# Editing a minibinder against nickel-responsive regulator 1

The target is nickel-responsive regulator 1: MTIVSVSIPEEMVDEMDTIQKSMGFSGRSELIRAALRGLIADNREKNGISGEVNALIVATHDQSNEEAVTRLKHSFEDIVKTHLHNKLSRRSCAELFLVQGDGSKITSMASAFQKDEGMRSVKLVIV

The starting design is an 85-residue minibinder: SRFRRRLRELFDRVAEELAEEFGLKDPDKDPEGIRLYRLTKEVLAFVAEQDPEGEDTPEEEAARIKPSMRRLVAEAVAEQAAANQ

Folding the sequences together gives this model.
């Protein structure tokens, strides 16, 4: 891994920090790498080179909300590569999704899960 | 809480074991592996924070999640390898 120093306008840094928190990135470096991967994928597509964004979406919910998980997963089936269900407690579950596809569709999936009233927490982590 | 602190310790150990198993910290074996290692730690930390205290011990919770995380990591490694070809 190589260290790169960059100059970024202060208001852009503020927006980065907002996005970092709202999208669940661990830090600025992870956010920046995710943004660069998206640009690299776009450039490869323009040049006829295939490239897709990979991400992990983790959603926690009460056991009673499993029907909503099934419905939401079906709406995004085309980007879901792997789905693992893990029981956390008697009434609590975690869904782990490995997704691959267009970055905007991946963020739409994370948002759709976050907006569902039965979801406790949703975290998106770009690979 | 003591439950959550212990759970985080055990989940960190799970992440280290998976990193060793899949060579995630070895750039010669997997040049993108360090990203997956860090993501694995973040996912486990997030799950540990959300895991409600219940009847299970932290040790039981860690034993339950490790096979699922292992499978997820293995499939992510395979997907990354396919994407690079």
């Amino acid at each position: 891994m190589t260290i790169v120093s960059v100059s970024i306008p202060e208001e852009m840094v503020d927006e980065m920090d907002t996005i970092q928190k709202s999208m669940g990135f661990s830090g600025r470096s992870e956010l920046i790498r995710a943004a660069l991967r998206g640009l690299i994928a776009d450039n490869r597509e323009k040049n006829g080179i295939s490239g897709e964004v990979n991400a992990l979406i983790v959603a926690t919910h009460d056991q009673s909300n499993e029907e909503a998980v099934t419905r939401l997963k079906h709406s995004f089936e085309d980007i879901v590569k792997t789905h693992l269900h893990n029981k956390l407690s008697r009434r609590s579950c975690a869904e782990l999704f490995l997704v691959q596809g267009d970055g905007s569709k991946i963020t739409s999936m994370a948002s759709a899960f976050q907006k569902d009233e039965g979801m406790r927490s949703v975290k998106l982590v770009i690979v | 809480s003591r439950f959550r602190r212990r759970l985080r310790e055990l989940f960190d150990r799970v992440a280290e074991e998976l990193a060793e198993e899949f060579g995630l910290k070895d750039p010669d074996k997997d040049p993108e592996g360090i990203r997956l290692y860090r993501l694995t730690k973040e996912v486990l930390a997030f799950v540990a924070e959300q895991d409600p205290e219940g009847e299970d011990t932290p040790e039981e919770e860690a034993a339950r999640i490790k096979p699922s995380m292992r499978r997820l990591v293995a499939e992510a490694v395979a997907e990354q390898a396919a994407a690079n070809q």

The site centres on the target's β-sheet, where Leu56, Val58, Leu84, Leu96 and Val125 offer a greasy surface, bordered by polar residues such as Thr60, Asn86 and Ser121. The binder covers it with its second and third helices and the loop that joins them.

All structures and changes in binding here are predictions, not measurements. Each variant edits the best binder so far, the incumbent, and is compared with it.

## 1. Positions 35 and 55

Problem: Evaluate the effect on affinity of leucine in place of Arg35 and aspartate in place of Glu55.

Solution: Predicted affinity decreases. Arg35, on helix 2, has no steady partner in the incumbent, while Glu55, in the connecting loop, forms a salt bridge with the target's Arg90. A shorter aspartate may struggle to reach it, but the variant cannot be placed reliably, and either edit could be responsible.

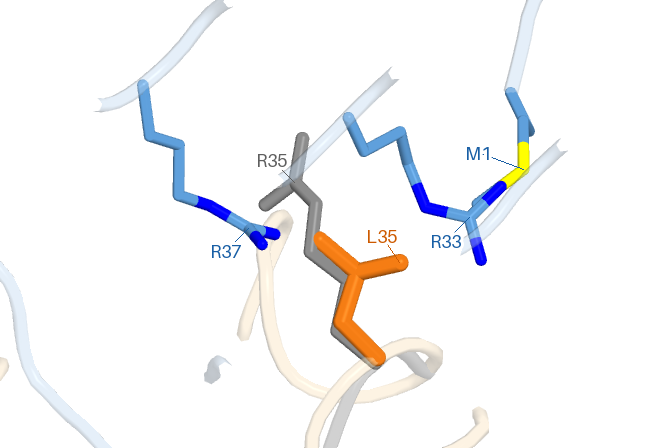
Leucine (orange) in place of Arg35 (gray), with the variant laid onto the incumbent's pose and the target's Met1, Arg33 and Arg37 in blue. Throughout, dashed lines are the polar contacts of just the one model drawn; the discussion ignores those that don't recur across predictions.

## 2. Positions 76 and 83

Problem: Are glutamate in place of Ala76 and threonine in place of Ala83 expected to increase affinity?

Solution: No; a decrease is expected. On helix 3, Ala76 grazes the target's Leu98, and Ala83 makes no lasting contact. A charge beside that leucine could be costly, though the variant's pose is too uncertain to tell.

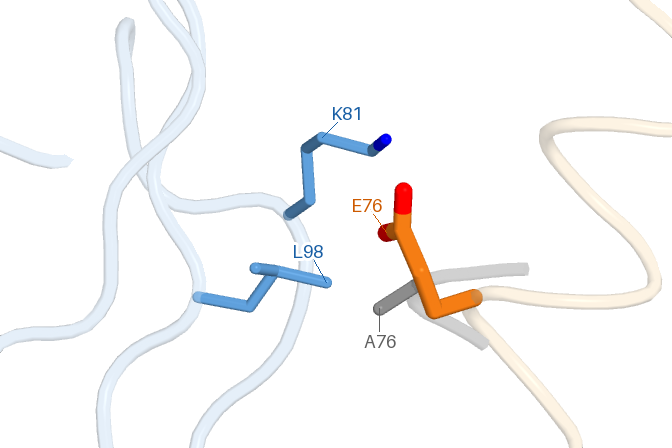
Glutamate in place of Ala76, with the target's Lys81 and Leu98.

## 3. Positions 51 and 69

Problem: Does the variant with phenylalanine in place of Asp51 and isoleucine in place of Met69 weaken or strengthen the association?

Solution: It is predicted to weaken it. The loop's Asp51 rests against the target's Leu88, and Met69, on helix 3, brushes the target's Leu96. A bulky ring or a branched side chain might fit poorly, but no dependable structure emerges to settle it.

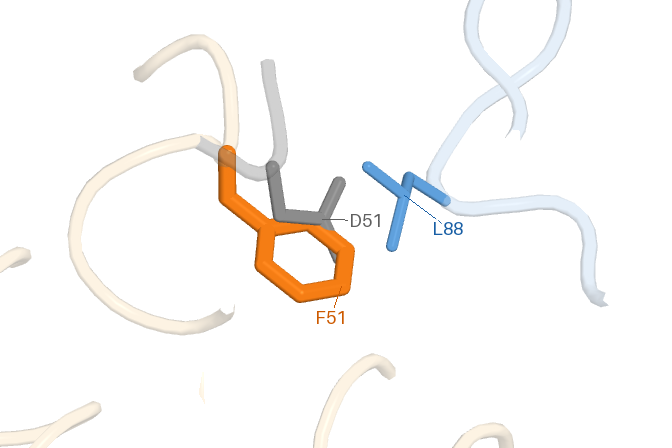
Phenylalanine in place of Asp51, with the target's Leu88.

## 4. Position 42

Problem: For binding, is threonine in place of Glu42 an upgrade or a downgrade?

Solution: A predicted downgrade, so the starting design remains the incumbent. Glu42, on helix 2, lies against the target's Lys123. Threonine's contacts are uncertain, but it is shorter, uncharged and less comfortable in a helix, any of which might matter.

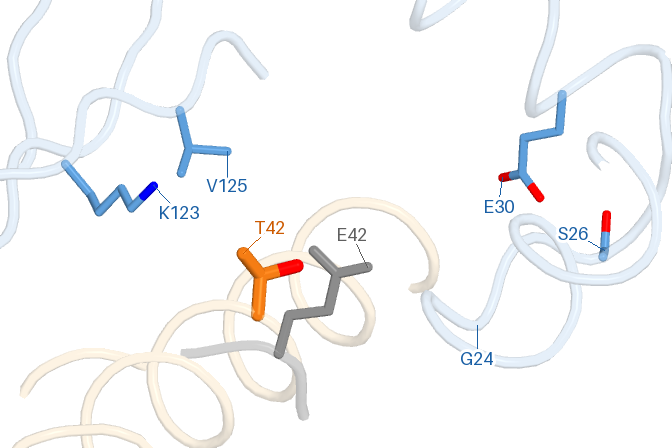
Threonine in place of Glu42, with target residues including Lys123 and Val125.

## 5. Positions 75 and 79

Problem: Evaluate the effect on affinity of glycine in place of Glu75 and leucine in place of Glu79.

Solution: Predicted affinity increases greatly, and both edits are carried forward. The two helix 3 glutamates only skim the target. Leu79 instead settles against the target's Asn54, Lys81, Leu98 and Gln100, while Gly75 remains peripheral. The binder's Val47 also gains contact with the target's Leu88. Replacing charge with nonpolar surface near the target's Leu98 plausibly helps, although the two edits' contributions cannot be separated.

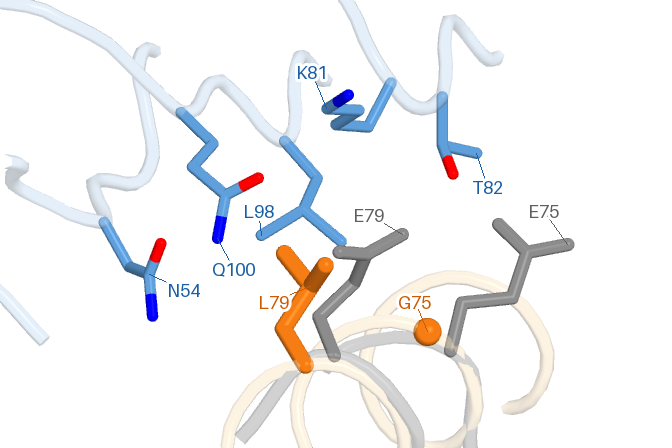
Leucine in place of Glu79 and glycine in place of Glu75, with the target's Asn54, Lys81, Thr82, Leu98 and Gln100.

## 6. Positions 28 and 51

Problem: Are lysine in place of Asp28 and threonine in place of Asp51 expected to increase affinity?

Solution: Yes, an increase is expected, and this variant becomes the incumbent. Both loop residues make only glancing contact: Lys28 newly with the target's Gly24, and Thr51, like the aspartate before it, with the target's Leu88. Elsewhere, the binder's Glu32 gains a salt bridge to the target's Arg37 and its Pro27 meets the target's Met23, while its Val47 contact is lost. The benefit may therefore be indirect.

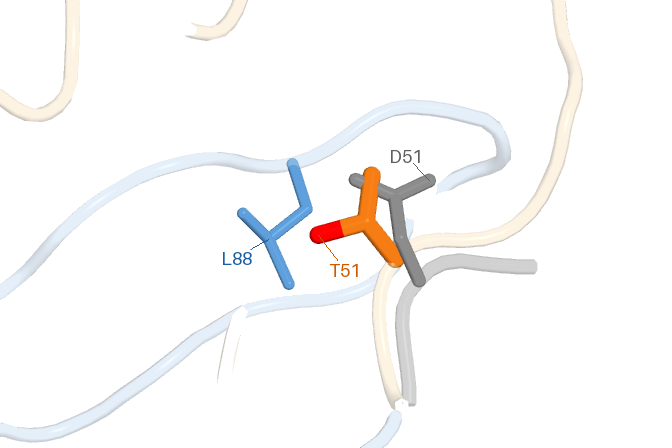
Threonine in place of Asp51, with the target's Leu88 and the old binder laid onto the new pose.

## 7. Positions 50 and 79

Problem: Do leucine in place of Gln50 and valine in place of Leu79 weaken or strengthen the association?

Solution: They weaken the modelled association sharply. Gln50, on helix 2, hydrogen-bonds to the target's Thr60, which a leucine side chain cannot do. Valine has less reach than Leu79 toward the target's Leu98 and Gln100. Both ends of the interface may suffer, though the variant has no trustworthy pose.

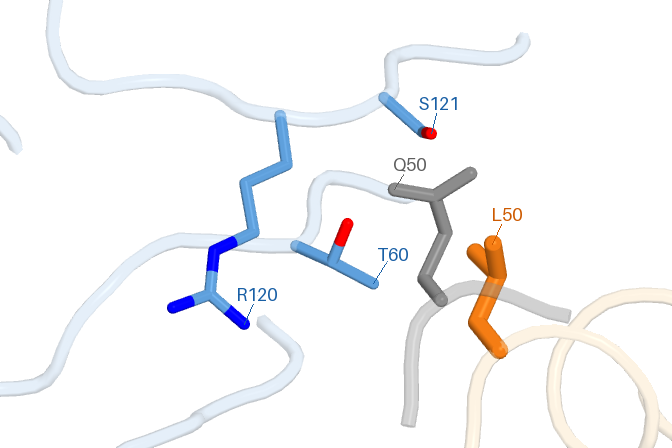
Leucine in place of Gln50, with the target's Thr60, Arg120 and Ser121.

## 8. Positions 32 and 46

Problem: Is the variant with aspartate in place of Glu32 and leucine in place of Phe46 an upgrade or a downgrade?

Solution: A large downgrade in predicted binding. On helix 2, Asp32 keeps the salt bridge to the target's Arg37. Phe46 spans the target's Val58, Ser121, Val122 and Lys123, whereas leucine reaches only Val58 and Lys123. Hydrogen bonds to the target's Thr60 and Ser89 also disappear. Losing the broad ring seems the likelier cause, but that edit is not tested alone.

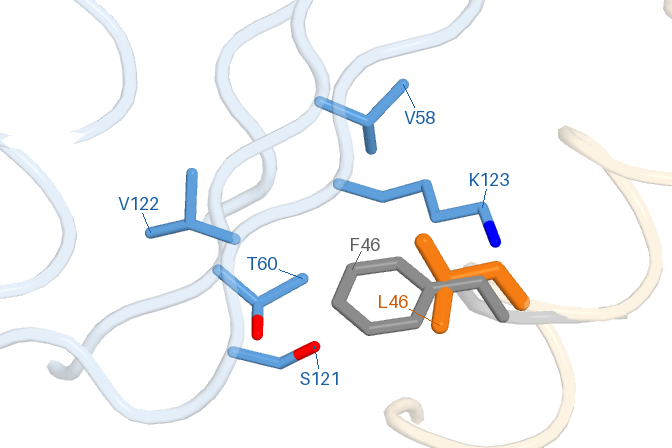
Leucine in place of Phe46, with the target's Val58, Thr60 and Ser121 to Lys123.

## 9. Position 39

Problem: Evaluate the effect on affinity of alanine in place of Leu39.

Solution: Computed affinity increases, and the edit is kept. Leu39, on helix 2, touches the target's Val125 and Val127; alanine retains only Val125. However, the binder's Leu36, Glu42 and Leu72 now reach the target's Val127, Val125 and Phe97, respectively. A smaller side chain may let the helices seat more snugly, outweighing the lost salt bridge from the binder's Glu32 and the lost contact between its Pro27 and the target's Met23.

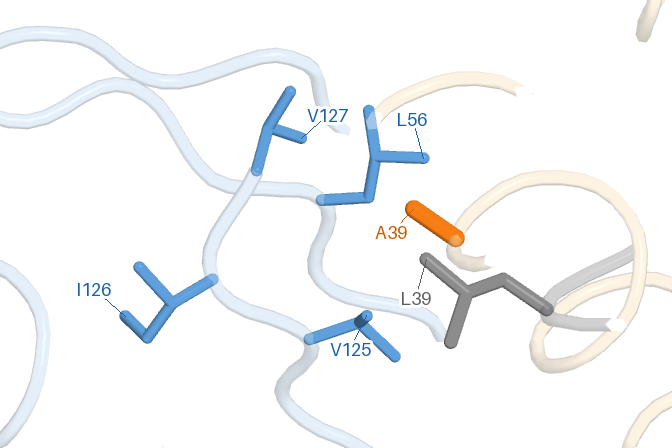
Alanine in place of Leu39, with the target's Leu56 and Val125 to Val127.

## 10. Positions 68 and 79

Problem: Are methionine in place of Ser68 and tyrosine in place of Leu79 expected to increase affinity?

Solution: No; a decrease is expected. On helix 3, methionine trades serine's hydrogen bond to the target's Asn86 for packing along the target's Leu84, His85 and Asn86. Tyrosine still meets the target's Lys81 and Gln100 but misses Leu98. Either loss could explain the decline.

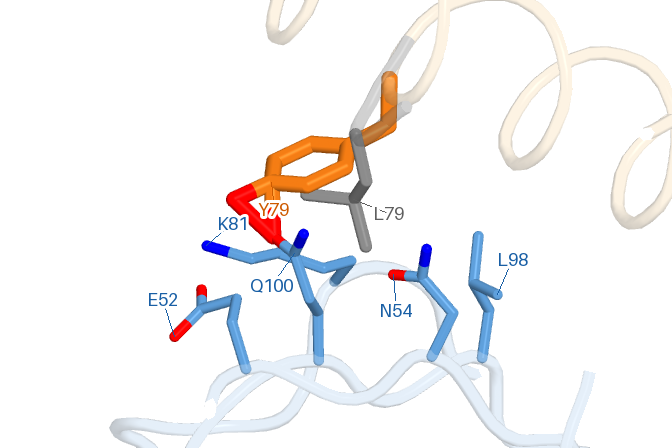
Tyrosine in place of Leu79, with target residues including Lys81, Leu98 and Gln100.

## 11. Position 46

Problem: Does tryptophan in place of Phe46 weaken or strengthen the association?

Solution: It is predicted to do neither, so phenylalanine stays. Tryptophan keeps the same partners and adds the target's Thr60, while the binder's Gln50 stops packing against the target's Ser121. Either aromatic ring appears to cover this patch adequately.

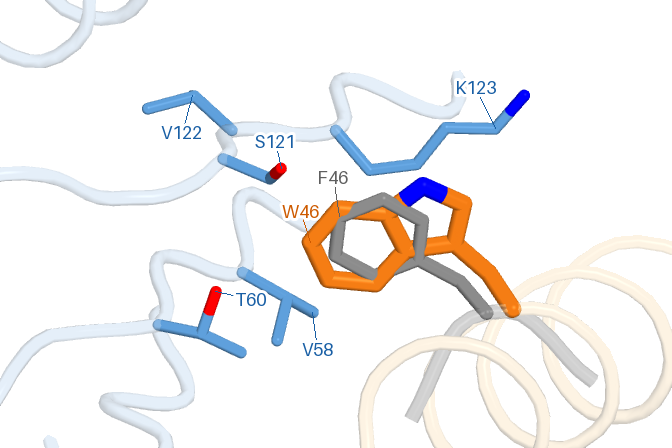
Tryptophan in place of Phe46, with the target's Val58, Thr60 and Ser121 to Lys123.

## 12. Positions 27 and 61

Problem: For binding, is glutamine in place of both Pro27 and Glu61 an upgrade or a downgrade?

Solution: Neither; the prediction is a sideways move, and the incumbent stays. Loop position 27 loses its contact with the target's Phe25. On helix 3, Glu61 hydrogen-bonds to the target's Ser89, whereas Gln61 bonds to the backbone of the target's Leu88, perhaps compensating.

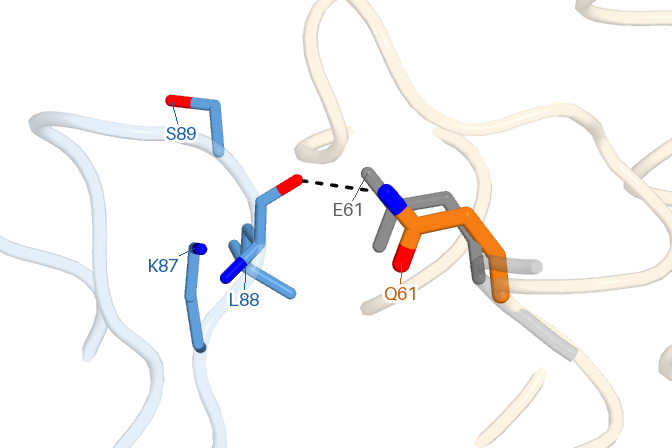
Glutamine in place of Glu61, with the target's Lys87, Leu88 and Ser89.

## 13. Positions 31 and 61

Problem: Evaluate the effect on affinity of aspartate in place of Pro31 and threonine in place of Glu61.

Solution: There is no discernible effect on predicted affinity, and neither edit is kept. Loop position 31 lets go of the target's Arg37, and Thr61 gives up the hydrogen bonding to the target's Ser89. A new backbone hydrogen bond from the binder's Arg64 to the target's Asn86 may offset this.

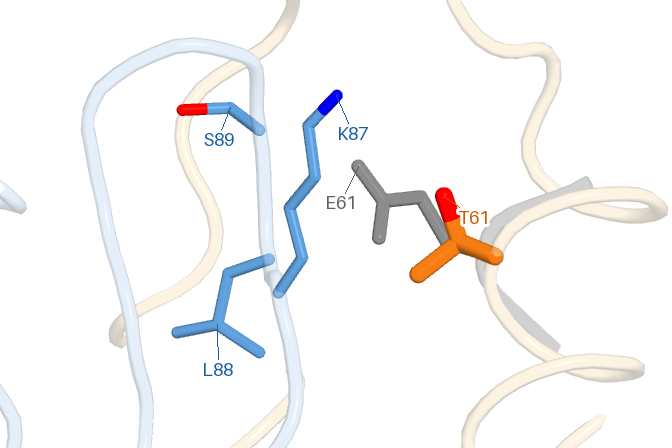
Threonine in place of Glu61, with the target's Lys87, Leu88 and Ser89.

## 14. Positions 51 and 52

Problem: Are valine in place of Thr51 and glutamate in place of Pro52 expected to increase affinity?

Solution: No change is expected, so the incumbent holds. Val51 packs more fully against the target's Leu88. Pro52 touches the target's Arg90 and Ser92; glutamate drops Ser92 but forms a salt bridge with Arg90. The binder's Asp56 also loses its backbone hydrogen bond to the target's Ser89, so this loop's gains and losses may cancel.

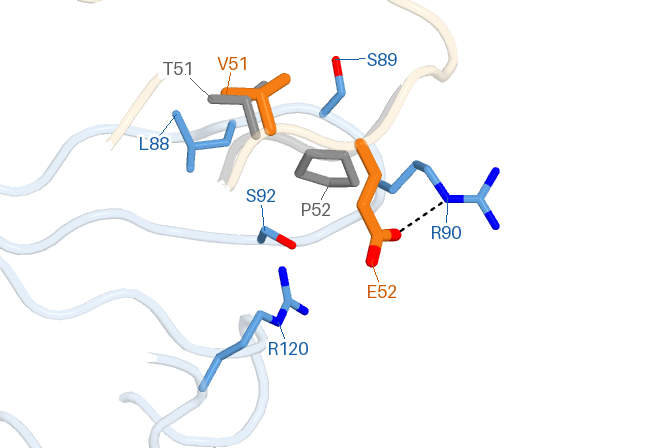
Glutamate in place of Pro52 and valine in place of Thr51, with target residues including Leu88, Arg90 and Ser92.

## 15. Position 31

Problem: Does aspartate in place of Pro31, on its own, weaken or strengthen the association?

Solution: Neither, as modelled, and proline stays. Proline leans on the target's Arg37, while aspartate hardly reaches it and forms no salt bridge despite its opposite charge. This contact seems to contribute little.

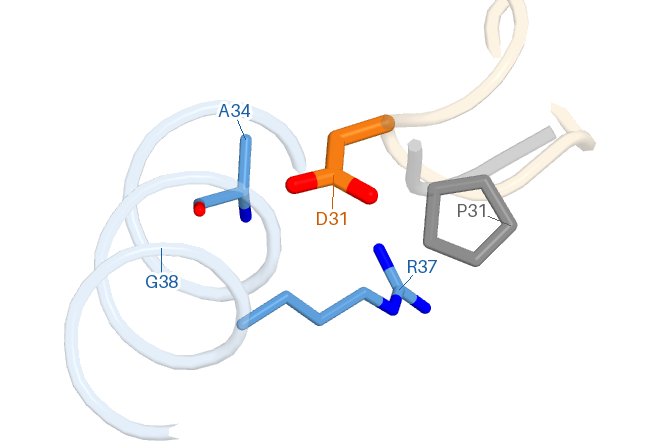
Aspartate in place of Pro31, with the target's Ala34, Arg37 and Gly38.

## 16. Positions 50 and 61

Problem: Is the variant with asparagine in place of Gln50 and valine in place of Glu61 an upgrade or a downgrade?

Solution: A sideways move in predicted binding, leaving the incumbent in place. Asparagine loses glutamine's packing but preserves the hydrogen bond to the target's Ser121, which may be enough. Valine cannot bond to the target's Ser89 as Glu61 does, again suggesting that this interaction is dispensable.

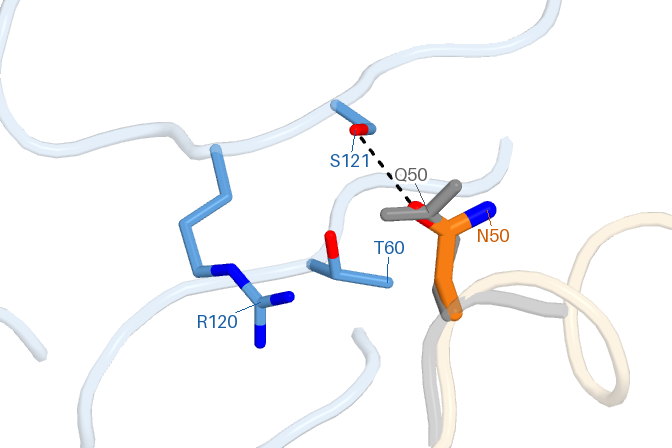
Asparagine in place of Gln50, with the target's Thr60, Arg120 and Ser121.

## What this target wants

The best design is variant 9, which carries Lys28, Ala39, Thr51, Gly75 and Leu79. Its interface is modelled with confidence, and it is predicted to bind far better than the start.

Its sequence: SRFRRRLRELFDRVAEELAEEFGLKDPKKDPEGIRLYRATKEVLAFVAEQTPEGEDTPEEEAARIKPSMRRLVAGAVALQAAANQ

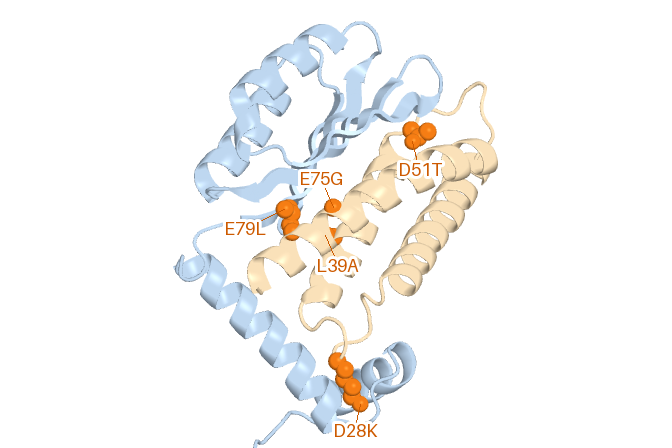
The final complex, with the target pale blue, the binder pale orange and side chains that differ from the start as orange spheres.

The predictions favor nonpolar coverage of the sheet, with the binder's Val43, Phe46 and Leu72 at its core. On helix 2, they prefer a small alanine to leucine at 39 and glutamate to threonine at 42, and accept either phenylalanine or tryptophan at 46. Paired edits point, less firmly, to leucine at 79 alongside glycine at 75, lysine at 28 alongside threonine at 51, a hydrogen-bonding amide at 50 and serine at 68.

Binder positions 27, 31, 52 and 61 tolerate the replacements tried, with no predicted gain. The changes to avoid, each inferred from a paired variant, are adding negative charge near the target's Leu98, removing the ring at 46, using valine or tyrosine at 79, and trading the hydrogen bonds at 50 or 68 for greasy bulk.